Tuning a minibinder against an inositol trisphosphate phosphatase

The target is inositol-1,4,5-trisphosphate 5-phosphatase 1 from Symbiodiniaceae, or possibly one domain of it: MSVTLSAGLKRGKKFCNESFAWFQNLIRCEDGSEMPATELSNTLIGLYFSASWCPPCQYFVHILAQGYRAIREVHGPQAFEVILVPLDVDEKLWELHMSKMPWLSIPLKNREVIVKLFTAHCITEAPRLMILDSQGTTVVENAWGGDHGFGFGLDPLHAYEKLIEELQKMQRGREENDPIEEEPSDVED

The starting binder is a helical miniprotein of 64 residues: MKKSILKVFDNTESEASKELWKILAEVRSQGSEEEYAKVLELFMDLAEESENLEEAIEKFIEAL

The site on the target is largely hydrophobic. It comprises loop residues W53, L87 and V89, a helix bearing R111, I114, V115, F118 and T119, and a loop from C122 to A126. The binder meets it mainly with helices 2 and 3, and binder D45 and E48 form salt bridges with target R111.

All structures and outcomes here are computed predictions, unverified by experiment. Each mutant makes one substitution in the running best, initially the starting binder, and is compared with it.

Does E15→N do anything to predicted binding at all?

Result: Yes, it strengthens it, and this mutant becomes the running best. Binder position 15, in helix 2, has no lasting contact with the target as either glutamate or asparagine. A negative charge is removed, but the contacts do not explain the gain.

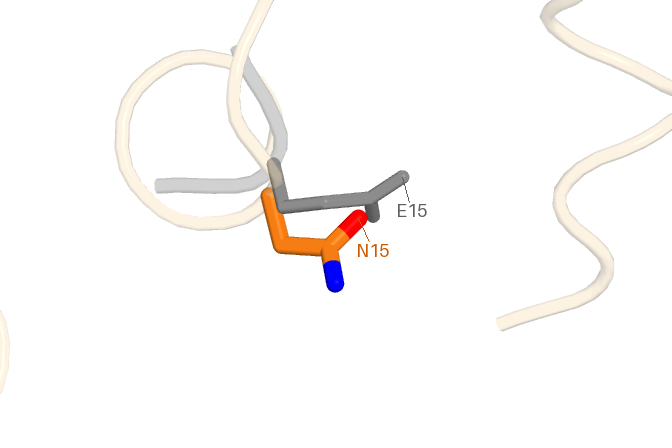
E15→N, with the old side chain in gray and the new in orange; target residues, blue in close-ups, are too distant to appear here. These views use one predicted model apiece and draw its polar contacts as dashes; the text counts only contacts that most of the models share.

If the R28→K mutant were made, would it be expected to lose grip on the target?

Result: No, its predicted grip tightens, and K28 is carried forward. In binder helix 2, the arginine rests against target C122, while the lysine touches both C122 and T124. The charge is unchanged, so the slimmer side chain may simply fit this loop better.

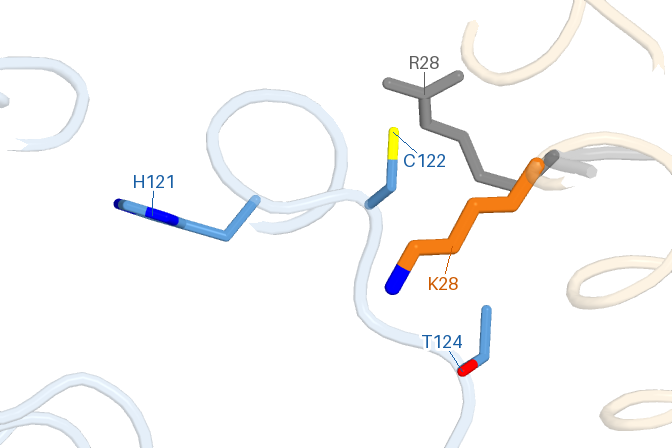
R28→K beside target H121, C122 and T124.

How does L53→P alter the way the binder recognises the target?

Result: Predicted recognition worsens, so leucine stays. At the start of binder helix 4, either residue meets target W53 and V89, but with proline, binder F9 loses contact with target P55. The rigid ring may subtly change how the binder sits.

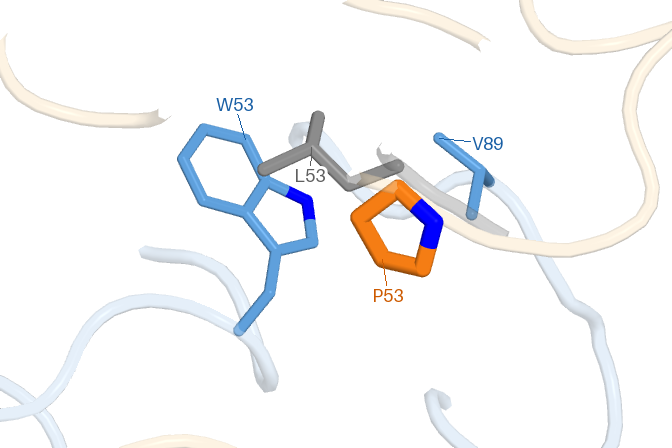
Binder L53→P with target W53 and V89.

Up, down, or flat: where does modelled binding go after E33→F?

Result: Far down. The glutamate in binder helix 3 only grazes target T119, A120 and C122, whereas phenylalanine presses against T119 and C122. Closer contact does not help, perhaps because this edge of the site suits a charged group better than a bulky ring.

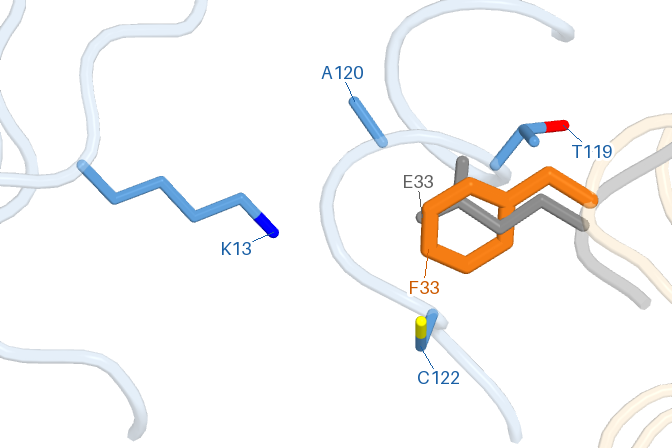
E33→F near target K13, T119, A120 and C122.

Consider M44→H. Does it raise, lower, or preserve predicted binding?

Result: It lowers it sharply. From binder helix 3, methionine reaches target L87, R111 and I114, and histidine keeps only R111. Binder W21, L40 and L53 also lose target F118, L87 and V89 respectively, though binder F43 gains V89. A polar ring probably sits badly in this hydrophobic patch and unsettles its neighbours.

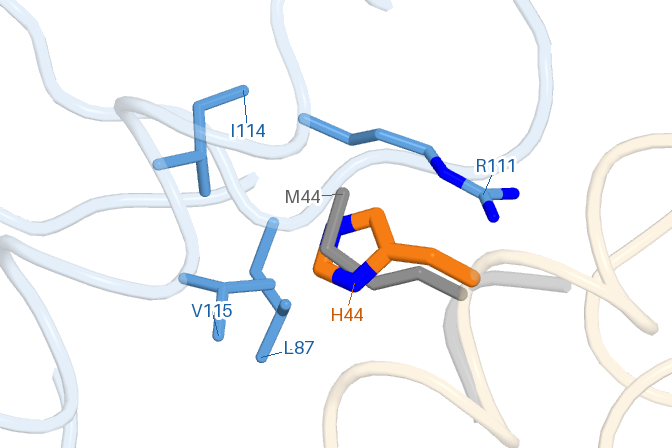
M44→H among target L87, R111, I114 and V115.

Is binding predicted to be lost with L20→V?

Result: Yes, it declines steeply. Both side chains touch target W53 from binder helix 2, and binder F43 now joins them. However, binder F9, M44 and L53 part from target Y59, I114 and V89 respectively. Valine is shorter and less suited to helices, which may shift packing across the interface.

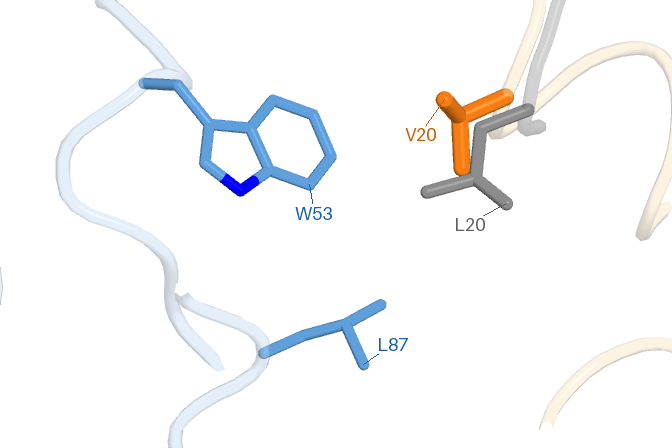
L20→V with target W53 and L87.

Does Y36→E make any difference to computed binding?

Result: Yes, it weakens it greatly. The tyrosine in binder helix 3 lies against target F118, T119 and C122 and hydrogen bonds to the backbone of I123. The mutant cannot be placed reliably on the target, so its contacts are unknown. Glutamate presumably replaces neither the ring's packing nor the hydroxyl's bond.

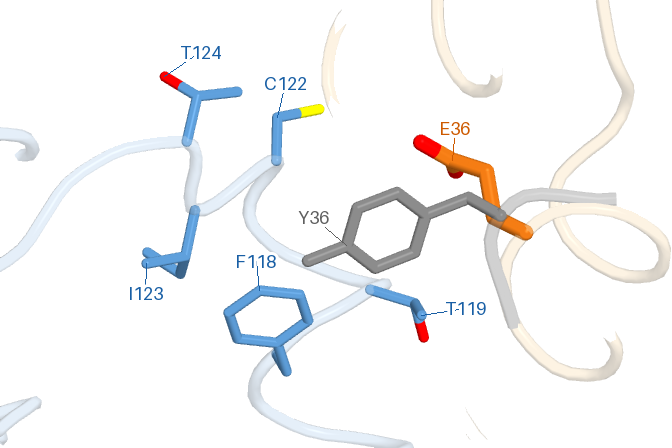
Y36→E with target F118, T119, C122, I123 and T124.

Would an S17→R mutant be expected to lose its hold on the target?

Result: Yes, its predicted hold loosens markedly. The serine in binder helix 2 sits against target W53. Arginine keeps that contact and adds a hydrogen bond to the W53 backbone, but binder L53 loses target V89. Accommodating the long side chain may cost more than the new bond returns.

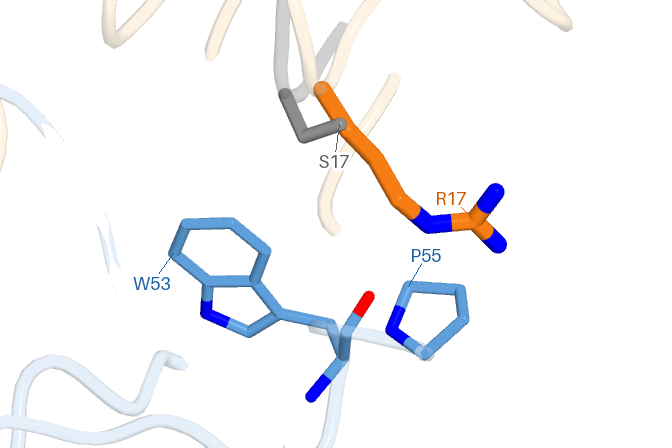
S17→R beside target W53 and P55.

How does L24→Y affect recognition of the target?

Result: Predicted recognition becomes much worse. The leucine in binder helix 2 only brushes target I123 and T124, and the mutant's position on the target is too uncertain to describe. Light contact need not mean spare room: tyrosine may crowd this loop or the binder's own core.

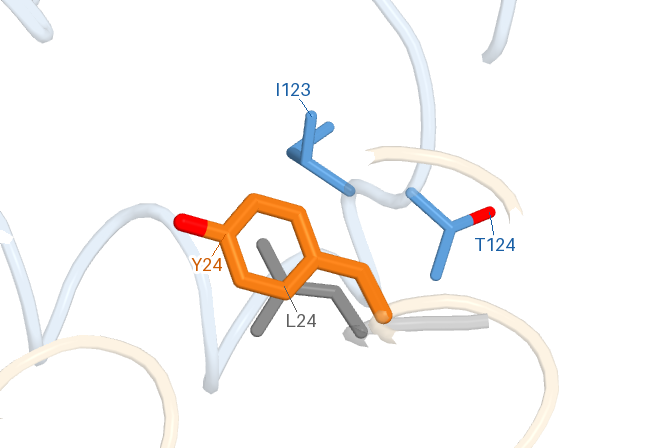
L24→Y near target I123 and T124.

Is predicted binding up, down, or flat after N52→I?

Result: Down. Either residue in this binder loop only skims target V89, so the contacts offer no explanation. Asparagine often caps the start of a helix, and isoleucine may deprive helix 4 of that support.

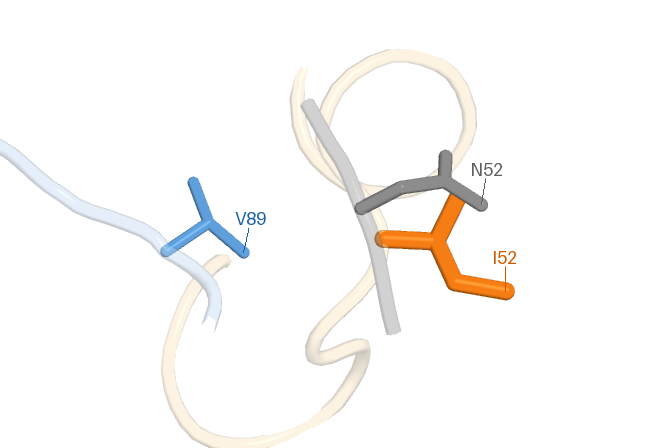
N52→I near target V89.

Consider W21→F. Is modelled binding raised, lowered, or preserved?

Result: It is lowered. The tryptophan in binder helix 2 spans target W53, L87, F118, T124, E125 and A126. Phenylalanine retains all but F118, suggesting that it takes the larger ring to fill the centre of the site.

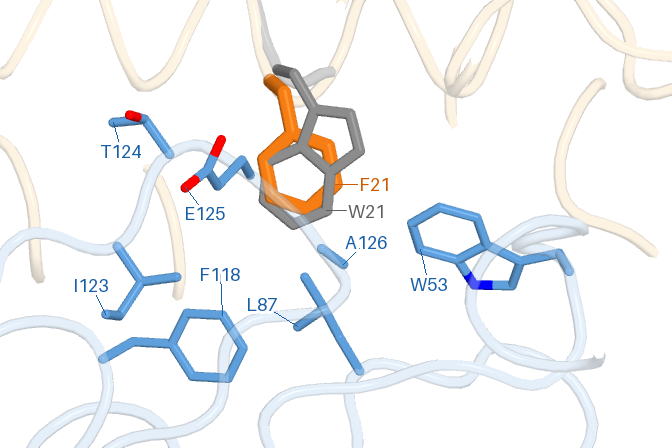
W21→F amid target W53, L87, F118 and I123 to A126.

Does the model predict a loss of binding with F9→V?

Result: No, binding is about preserved, and the running best keeps F9. This ring in binder helix 1 lies on target P55, P56 and Y59, while valine makes no persistent contact. That patch therefore seems dispensable.

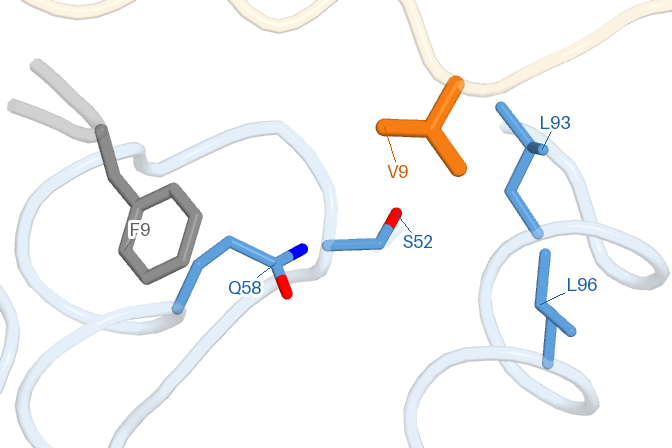
F9→V, with the old binder laid onto the new pose, near target S52, Q58, L93 and L96.

Does L6→M do anything to predicted binding?

Result: Not really, it is neutral, and leucine stays. Both side chains reach target W144 from binder helix 1. They are hydrophobic and similar in size, which probably makes them interchangeable here.

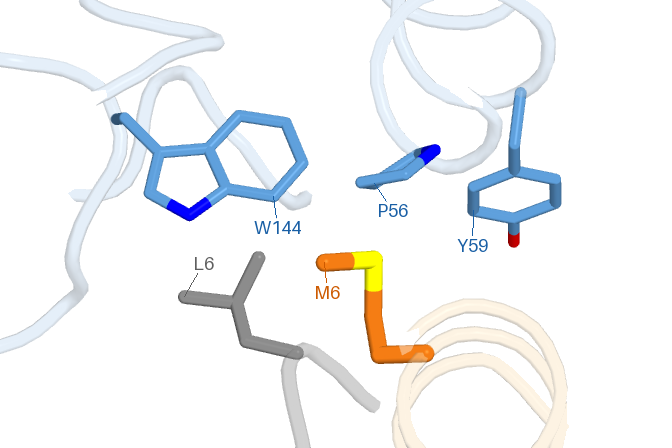
L6→M, with the old binder laid onto the new pose, beside target P56, Y59 and W144.

If S50→G were made, would the binder's grip be expected to slacken?

Result: Yes, the modelled grip is far looser. The serine in this binder loop has only a glancing contact with target V89, and glycine has no stable one. Binder E33 gains contact with target T119. These small changes hardly explain the drop, though glycine may make the link between helices 3 and 4 too flexible.

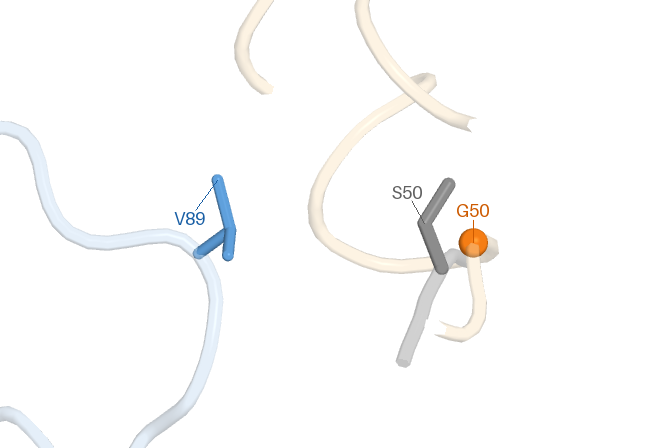
S50→G near target V89.

How does F9→Y change the way the target is recognised?

Result: Predicted recognition is essentially unchanged, and the substitution is not kept. Tyrosine covers target P55, P56 and Y59 just as phenylalanine does. Together with the valine mutant, this points to a tolerant binder position.

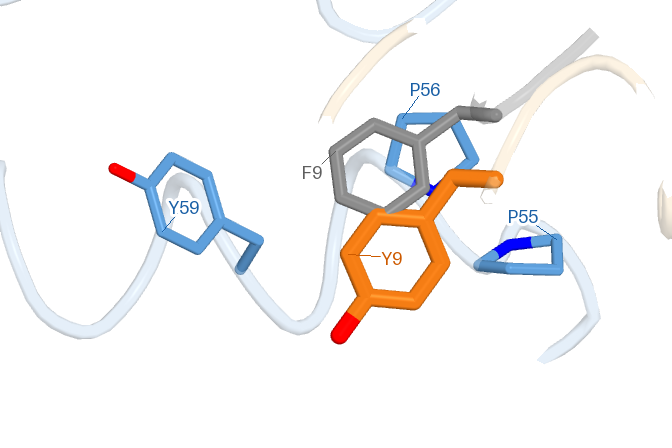
F9→Y with target P55, P56 and Y59.

Up, down, or flat: computed binding after I57→V?

Result: Up, and V57 joins the running best. Neither residue, in binder helix 4, stays in touch with the target, so the contacts leave the gain unexplained. Trimming a methyl group might let the binder's helices settle together better.

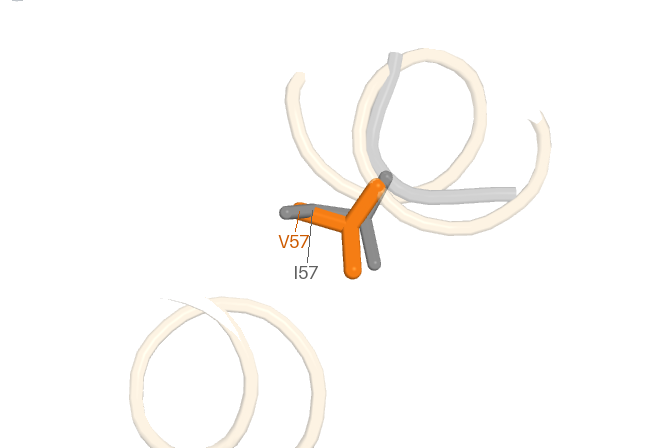
I57→V, with no target residue near enough to draw.

Consider K2→R. Does it raise, lower, or preserve expected binding?

Result: It roughly preserves it, and lysine stays. In binder helix 1, lysine has no regular partner on the target, while arginine reaches target L154. This peripheral contact appears to add little.

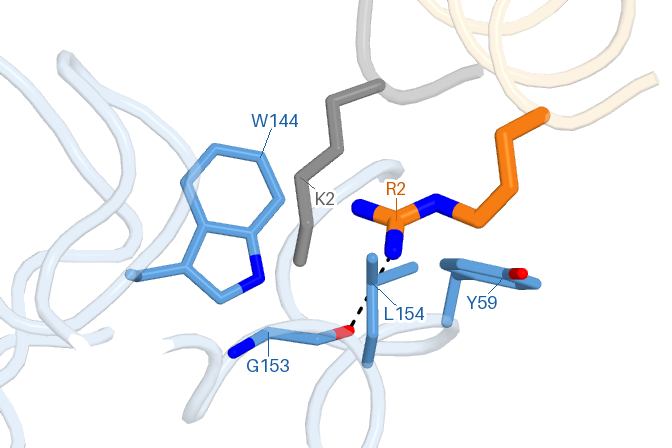
K2→R, with the old binder laid onto the new pose, near target Y59, W144, G153 and L154.

Is predicted binding lost with M44→L?

Result: No, it is about the same, and methionine stays. Like histidine, leucine keeps target R111 and gives up L87 and I114. Binder E41 also gains a backbone hydrogen bond to R111. Since leucine is tolerated, histidine's penalty more likely reflects its polarity or shape than those missing contacts.

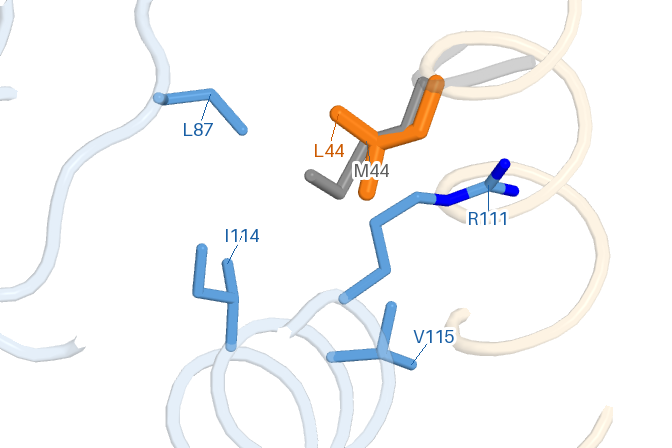
M44→L among target L87, R111, I114 and V115.

The overall best design carries E15→N, R28→K and I57→V. It is predicted to bind far better than the starting binder, and its interface is modelled with confidence.

Its sequence is: MKKSILKVFDNTESNASKELWKILAEVKSQGSEEEYAKVLELFMDLAEESENLEEAVEKFIEAL

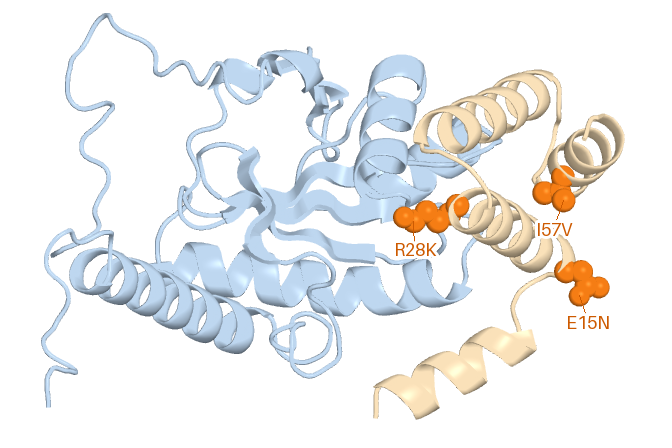
The final complex, with the target in pale blue, the binder in pale orange, and the side chains from E15→N, R28→K and I57→V as orange spheres.

The predictions favor a binder with large aromatic residues at the heart of the interface: W21 reaching from target W53 to F118, and Y36 lying on target F118 while bonding to the I123 backbone. Against target W53, they favor a small residue at binder position 17 and leucines at 20 and 53. Binder position 44 suits a flexible hydrophobic side chain, methionine or leucine, and position 28 prefers lysine to arginine beside target C122 and T124. Binder L40, F43 and A47 complete the hydrophobic face, and D45 and E48 pair with target R111, though no mutant tests these.

Away from the contacts, the predictions favor binder N15 and V57, along with S50 and N52 in the loop, while helix 1 tolerates the substitutions tried. They disfavor added bulk at binder positions 17, 24 and 33, smaller side chains at 20 and 21, glutamate at 36, histidine at 44 and proline at 53, even where the substitution brings a new contact with the target.